# Substitutions in an antibody Fv against a YdhG-like domain-containing protein

The starting design was an antibody Fv that sat with both variable domains against its target, a YdhG-like domain-containing protein from Bacillota. All structures were computed, and each effect on binding was judged from a prediction model's assessment of the interface rather than measured.

Target sequence: MEKDIIDEYIQNQDENVQEILVNVRKIIETALPEFTISLAYGMPTYKSKRNLIHFAANKNHLGVYPTPKVIEAFSDELKEYKTSKGAVQFPYNKPIPYELIGKMAKYSYDLYTR

Starting design: VH: QVQLQESGPGLVKPSETLSLTCTVSGGSEDGYWIYWGWIRQPPGKGLEWIGSIDVQLDPNYNPSLKSRVTISVDTSKNQFSLKMNSMTAADTAVYYCAREDVLETEEDEEFEEEEESYWGQGTLVTVSS VL: QSALTQPPSVSGAPGQRVAISCTGSSANINSETELHWYQQLPRTAPKLLIYGNNQRHSGVPDRFSGSQSGTSASLVITGLQPEDEADYFCQSYDFVKNAAVFGTGTKVTVL

Predicted structure:
Amino acid sequence: MEKDIIDEYIQNQDENVQEILVNVRKIIETALPEFTISLAYGMPTYKSKRNLIHFAANKNHLGVYPTPKVIEAFSDELKEYKTSKGAVQFPYNKPIPYELIGKMAKYSYDLYTR
Amino acid sequence: QVQLQESGPGLVKPSETLSLTCTVSGGSEDGYWIYWGWIRQPPGKGLEWIGSIDVQLDPNYNPSLKSRVTISVDTSKNQFSLKMNSMTAADTAVYYCAREDVLETEEDEEFEEEEESYWGQGTLVTVSS
Amino acid sequence: QSALTQPPSVSGAPGQRVAISCTGSSANINSETELHWYQQLPRTAPKLLIYGNNQRHSGVPDRFSGSQSGTSASLVITGLQPEDEADYFCQSYDFVKNAAVFGTGTKVTVL
């Protein structure tokens, strides 16, 4: 089978972040009961009825875009990270909280598919 | 209603630097922006994407222009800027700023999202001695 | 870098159907990419017409439709009206170049 668009995205990133992106992909896809993928806004995107969560390899951080409602719902867990409306930054020089990312993905799914 | 307006010099000398600013007026209480971009169109020709910046302020540039382009946002002033070095006659074009917003509405405890694309009117930049 | 390829012009009489092709490569048009269409009336900025290959933007008449197959996309206008005379551009994202890319543009003339 051909590589999908998220595989292509990851392979085009710096080698030092590729493992992080593979792990992000794994945790999101484990958390989501059903999804399709695309490249929206140049970012790996998971959809079920609507866009649920995006991620991106930014210069100094992993960007995760789980929507404003999800950011609000996880404000306590995200208090040590830089956030904006609909997005959060996970610096590469700190451990990436993969389980938290998975919980945000699942919460987005539960919020927007029901 | 969100409106975008480009401002800057209409004439630039060869080898000099172009600086443009995109200013937002009006607003939507029900939405948020996801990225801003600069696009240009030489007279009588097609559209060329210059670059964009997302809500996390991480820029992305057209590879053919990347070495001479800088894009930035000043969120406190609602301003989006383009700086392009080493201008030549080939850079003569109408320059547009554009912004993608997500509009969220809540109806019967369900959320609906719509994508909106806003463009400025464009500003002609001529590169001539 | 390289633009998506569109015919330079198409024409039709009022009420007729016209189709505009947009041809790229697997790096910028495939089953997982999202392709958009813009309408540009004379001396105005482009406006979004179709997003996500086939979704009409708010307020766009249903006589406009989009589709994607293989490395190509198509915009179809049925029931052509005089106000449809404009330039039309497709736009996609090239995931090899990490860049947005526009089509070469098509002028629609209403006879």

Numbering ran sequentially along each chain. Heavy CDR-H1 lay against target Y41, P68 and K85, CDR-H2 gathered around target Y65, and CDR-H3 reached target R50, K69 and Y112. Light CDR-L1 and CDR-L3 covered the target helix bearing I5 and E8 and the strand bearing S38 and L39. Each round was made from, and compared with, the best design so far, termed the incumbent.

## 1. Heavy E104->M and heavy E113->R

Two CDR-H3 glutamates were replaced: heavy E104, which grazed target P68 and Y112, and heavy E113, which rested against target R50. With these substitutions, affinity was predicted to fall sharply. No reliable pose emerged. An arginine facing R50 may have been repelled, although the two changes were not separated.

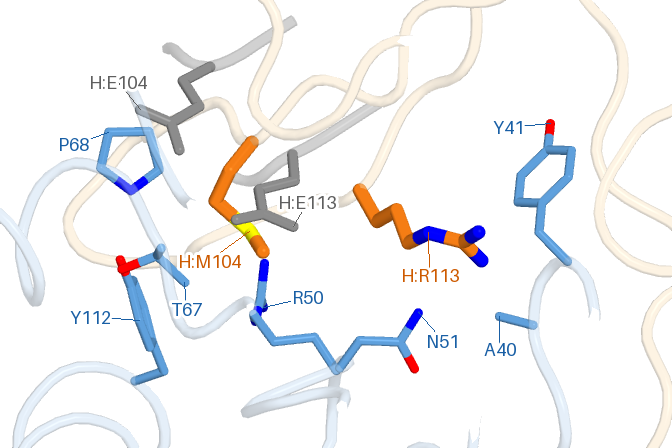
Heavy E104->M and E113->R near target R50, P68 and Y112, with old side chains gray, new ones orange and target residues blue. Only one of the repeated predictions is pictured each time, with dashes for its possible hydrogen bonds; the discussion ignores those that don't recur across predictions.

## 2. Heavy E113->L

Heavy E113, the neighbour of target R50, was changed alone to leucine. In silico, this greatly lowered affinity. The variant could not be placed with confidence. Since an uncharged residue also fared badly, the acid itself was probably needed beside the arginine.

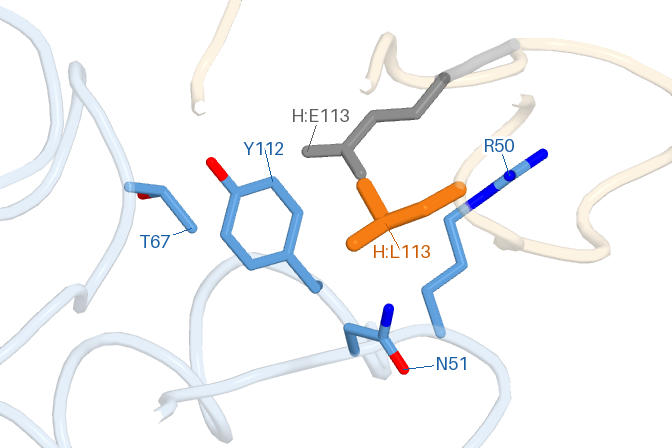
Heavy E113->L, overlaid on the earlier design's pose, near target R50 and N51.

## 3. Light E32->G and light T33->N

In CDR-L1, light E32 had contacted target D4, I5 and I37 and hydrogen-bonded to the I5 backbone, while light T33 only brushed I5. The pair was computed to be affinity-enhancing and became the incumbent.

Light G32 formed a backbone-to-backbone hydrogen bond with target L39, which light N33 grazed. Light Y93 gained contact with target Y41, although light E34 lost its bonds to target S38 and K47. Removing an acid from beside target D4 may have helped, but neither substitution was isolated.

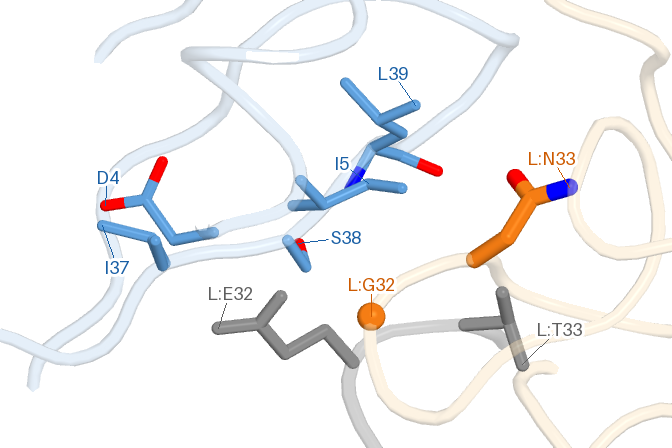
Light E32->G and T33->N beside target D4, I5 and L39.

## 4. Heavy V55->Q

Heavy V55, in CDR-H2, leaned on target Y65. With glutamine there, affinity was expected to decrease, and the incumbent stood. The new side chain only skimmed target Y65, S84 and A87. Heavy W33 gained contacts, but heavy G31 and Q56 lost hydrogen bonds to target K85 and V88, respectively. A compact, nonpolar residue probably suited the tyrosine ring better.

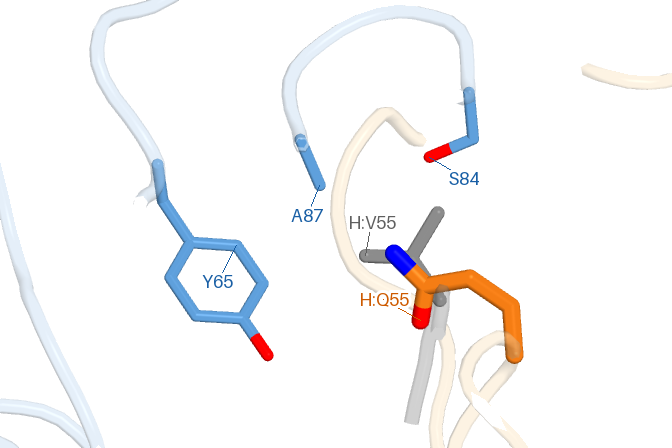
Heavy V55->Q with target Y65, S84 and A87.

## 5. Heavy E113->L and light N30->F

In the incumbent, heavy E113 formed a salt bridge with target R50 and a hydrogen bond to the target N51 backbone; light N30 scarcely reached target I5. In silico, the substitutions lowered affinity steeply. No dependable pose was obtained. Because leucine alone had done likewise in round 2, the phenylalanine's effect remained unknown.

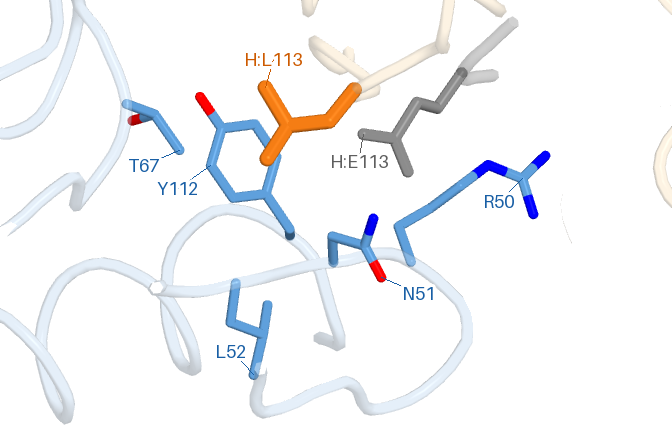
Heavy E113->L near target R50, N51 and L52.

## 6. Light F95->Y

Light F95, in CDR-L3, lay against target I5, E8, Y9 and L39. The tyrosine variant was modelled as affinity-reducing and was not retained. It gained a hydrogen bond to target E8 but lost contact with Y9, suggesting that a hydroxyl was poorly accommodated in this largely hydrophobic patch.

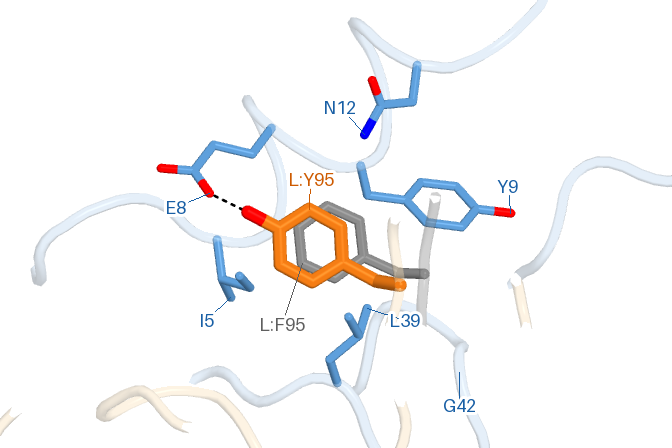
Light F95->Y among target I5, E8, Y9 and L39.

## 7. Light N33->P

Light N33 had made only glancing contact with target L39. With proline in its place, affinity was predicted to increase, and the substitution was carried forward. Light P33 settled against target I5 and L39, and light E34 recovered its hydrogen bond to target S38 and salt bridge with K47. The ring plausibly supplied nonpolar surface while steadying the loop.

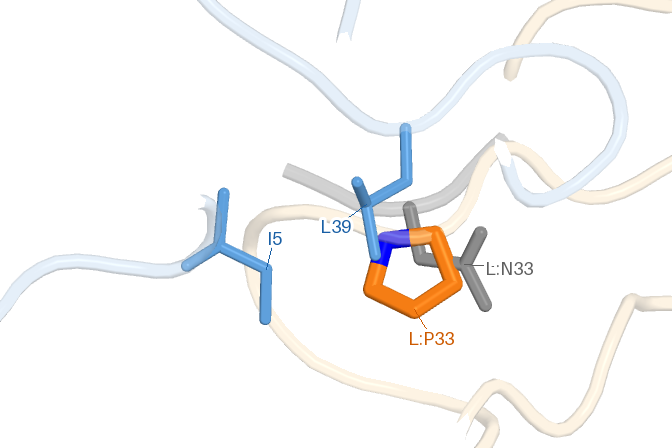
Light N33->P against target I5 and L39.

## 8. Light A100->W

Light A100, in CDR-L3, had no persistent contact with the target. In silico, tryptophan there lowered affinity. The indole reached target Y41, but heavy Y35 and light Y93 both lost their hold on that residue. The added bulk apparently displaced better interactions than it supplied.

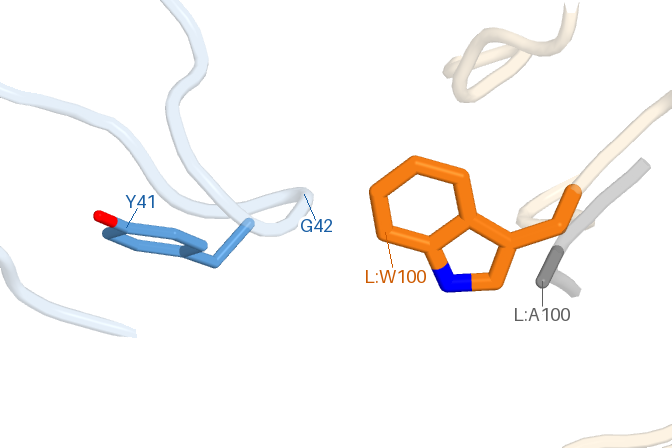
Light A100->W beside target Y41 and G42.

## 9. Light Y93->W

Light Y93, also in CDR-L3, covered target loop residues Y41 and G42. Its replacement by tryptophan was computed to be affinity-reducing. Both contacts persisted, but light P33 parted from target L39, light F95 from target Y9, and heavy Q56 lost a hydrogen bond to target Q89. The larger ring may have shifted the seating of the Fv.

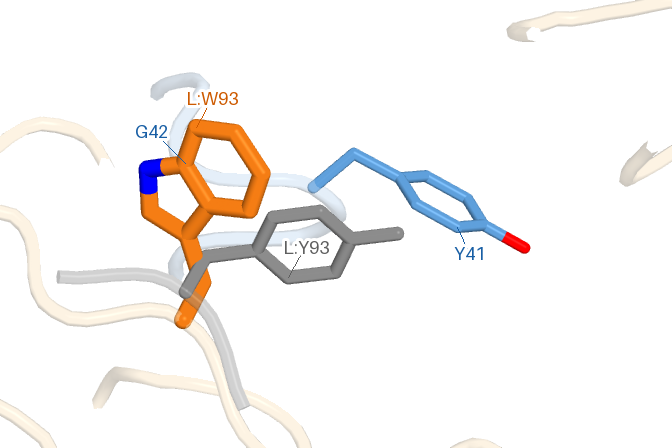
Light Y93->W with target Y41 and G42.

## 10. Light G32->R and light E34->S

Both original residues made backbone hydrogen bonds with target L39, and light E34 also engaged target S38, A40 and K47. With both replaced, affinity was expected to drop markedly. The pose was too uncertain to interpret. Serine could not have kept the K47 salt bridge, but the arginine may also have contributed.

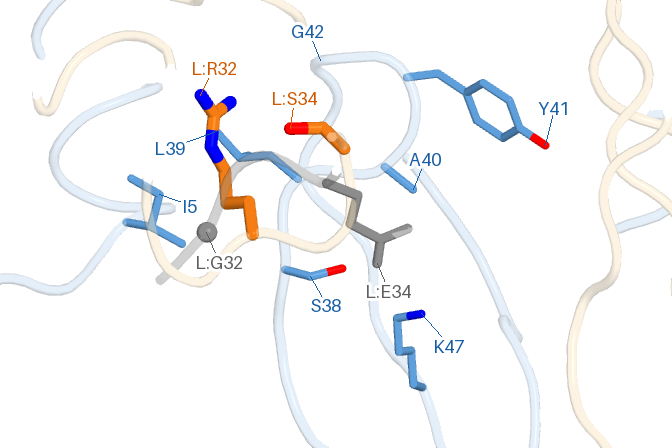
Light G32->R and E34->S, overlaid on the earlier design's pose, near target S38, L39 and K47.

## 11. Heavy V55->Q

Glutamine again replaced heavy V55 against target Y65, now in an incumbent carrying light P33. In silico, affinity fell substantially. Heavy Q55 hydrogen-bonded to target S84 but left Y65, and the bonds lost in round 4 were lost again. The new polar contact seemingly could not compensate for the disturbed packing.

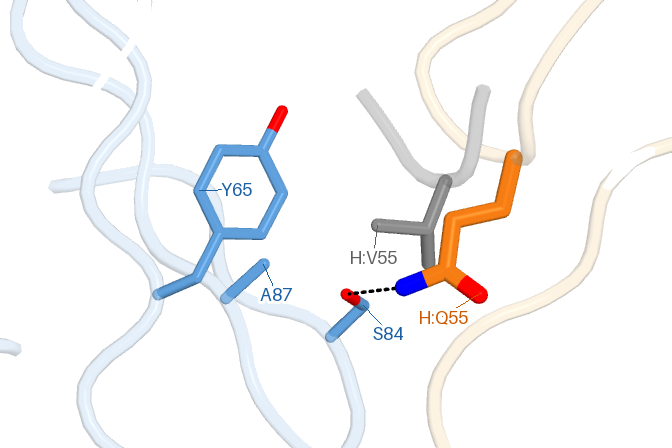
Heavy V55->Q near target Y65, S84 and A87.

## 12. Light G32->L

Light G32 met the target through its backbone hydrogen bond with L39. The leucine variant was predicted to be affinity-enhancing and became the incumbent. Light L32 gave up that bond and only grazed target I5, while heavy Q56 gained contacts with target N58, A87 and Q89. The local contacts did not explain the gain, which may have reflected a change in overall seating.

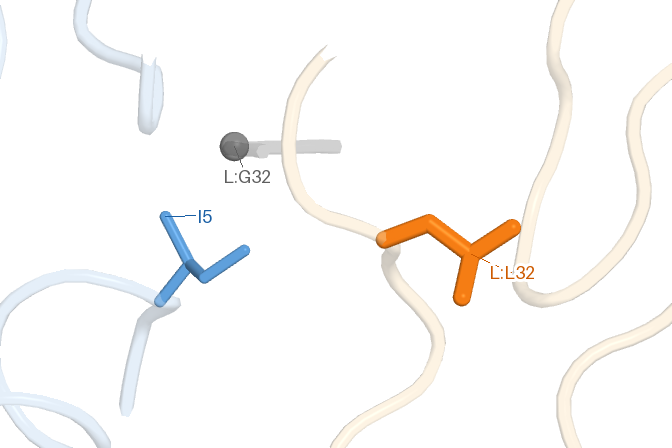
Light G32->L near target I5, with the old binder overlaid on the new pose.

## 13. Heavy V55->N and heavy E113->S

Small polar residues replaced heavy V55, on target Y65, and heavy E113, bonded to target R50 and N51. With these substitutions, a large decrease in affinity was predicted. No trustworthy pose resulted. Either change could have been responsible, since each position had already proved sensitive on its own.

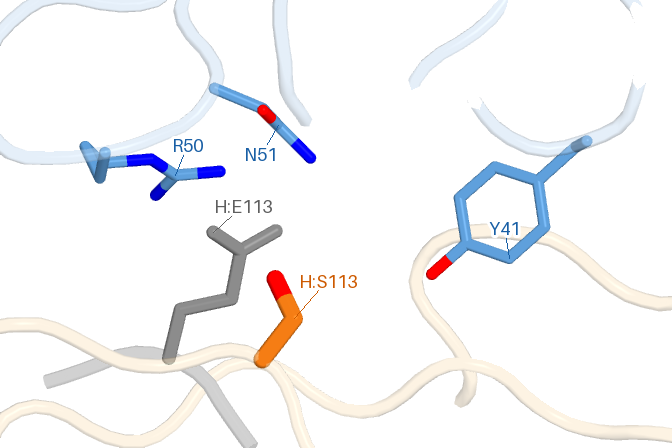
Heavy E113->S near target Y41, R50 and N51.

## 14. Heavy F111->Y and light P33->V

Heavy F111, in CDR-H3, rested on target K69, L111 and Y112, and light P33 on target I5 and L39. In silico, the pair strongly reduced affinity. Both new residues kept those partners and light L32 gained contacts, but light E34 lost packing against target S38 and L39, as did light F95 against target Y9. Losing proline's rigidity may have mattered, though the contacts did not account for so large an effect.

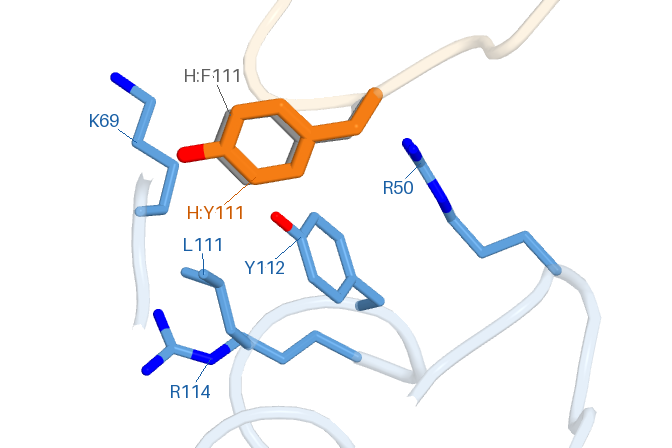
Heavy F111->Y against target K69, L111 and Y112.

## 15. Heavy F111->E and light F95->I

Two phenylalanines were replaced: heavy F111, on target K69, L111 and Y112, and light F95, then on target E8, Y9 and L39. The variant was modelled as affinity-enhancing, and both substitutions were carried forward.

Heavy E111 left target L111 but formed a salt bridge with target K69, as did heavy E106. Light I95 fitted against target I5, E8, N12 and L39. Charge pairing and a better aliphatic fit were both plausible causes, but their shares could not be separated.

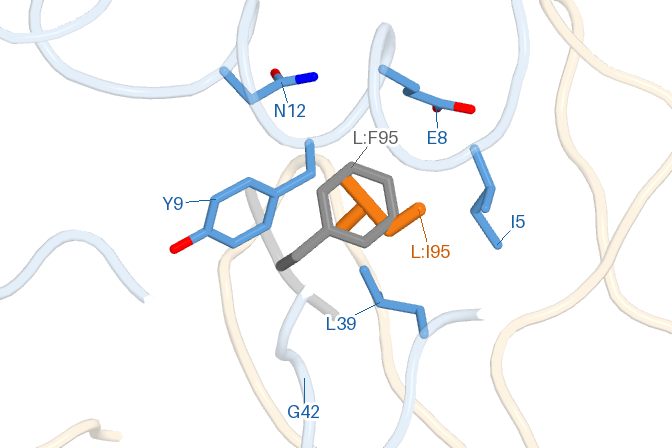
Light F95->I among target I5, E8, N12 and L39.

## 16. Heavy V55->Q and light A100->W

Heavy V55 still lay on target Y65, and light A100 still lacked a steady partner. With both replaced, affinity was expected to decrease. Light W100 reached target Y41 and G42, but heavy Q55 merely brushed target S84, and heavy Q56 lost its packing on target Y65. Both substitutions had been unfavourable alone, and the loosened grip on Y65 probably contributed here.

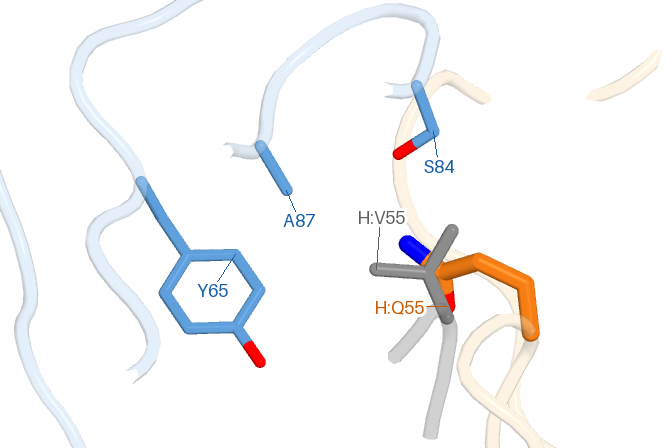
Heavy V55->Q beside target Y65, S84 and A87.

## 17. Light L32->G

Light L32, in marginal contact with target I5, was returned to glycine. In silico, this lowered affinity sharply. The backbone bond to target L39 reappeared, but light I29 lost contact with target D4, I5 and E8. As in round 12, leucine seemed to act indirectly, perhaps by holding CDR-L1 against the target helix.

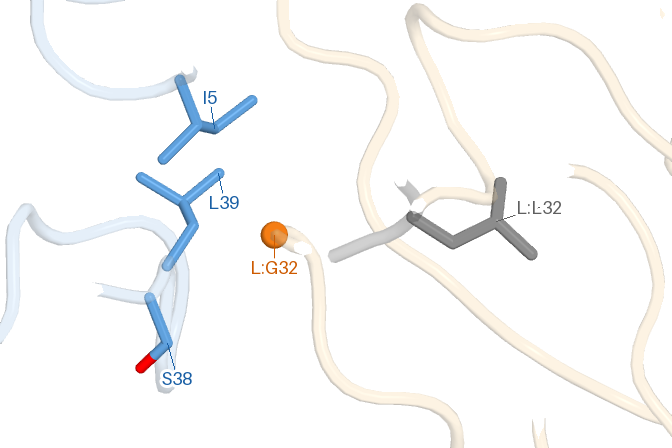
Light L32->G near target I5, S38 and L39, with the old binder overlaid on the new pose.

## The resulting design and the target's preferences

The best design overall came from round 15. It carried heavy F111->E and light E32->L, T33->P and F95->I, and its confidently modelled interface was predicted to bind far better than that of the starting design.

Final design: VH: QVQLQESGPGLVKPSETLSLTCTVSGGSEDGYWIYWGWIRQPPGKGLEWIGSIDVQLDPNYNPSLKSRVTISVDTSKNQFSLKMNSMTAADTAVYYCAREDVLETEEDEEEEEEEESYWGQGTLVTVSS VL: QSALTQPPSVSGAPGQRVAISCTGSSANINSLPELHWYQQLPRTAPKLLIYGNNQRHSGVPDRFSGSQSGTSASLVITGLQPEDEADYFCQSYDIVKNAAVFGTGTKVTVL

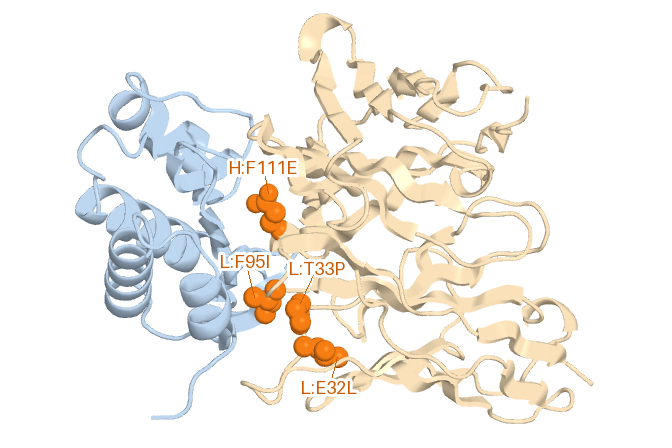
The whole final complex, with the target pale blue, the binder pale orange and side chains that differ from the start as orange spheres.

In the heavy chain, the predictions favoured an acidic CDR-H3 facing the target's basic residues, with E104 and E113 at target R50, and E106 and E111 at target K69. The evidence was strongest for heavy E113, as every variant lacking it lost a reliable pose. They also favoured compact, nonpolar heavy V55 on target Y65, beside heavy Q56 and its hydrogen bonds to target N58, H61, V88 and Q89.

In the light chain, the predictions favoured nonpolar P33 and, on the evidence of a paired substitution, I95 over target I5 and L39. Light E34 bonded to target S38 and K47, and leucine was preferred to glycine at light position 32 despite little direct contact. The changes to avoid were loss of the acid at heavy 113, polar amides at heavy 55, tyrosine at light 95, and tryptophan at light 93 or 100, near target Y41. A new hydrogen bond or a larger ring did not improve predicted binding when it cost established packing.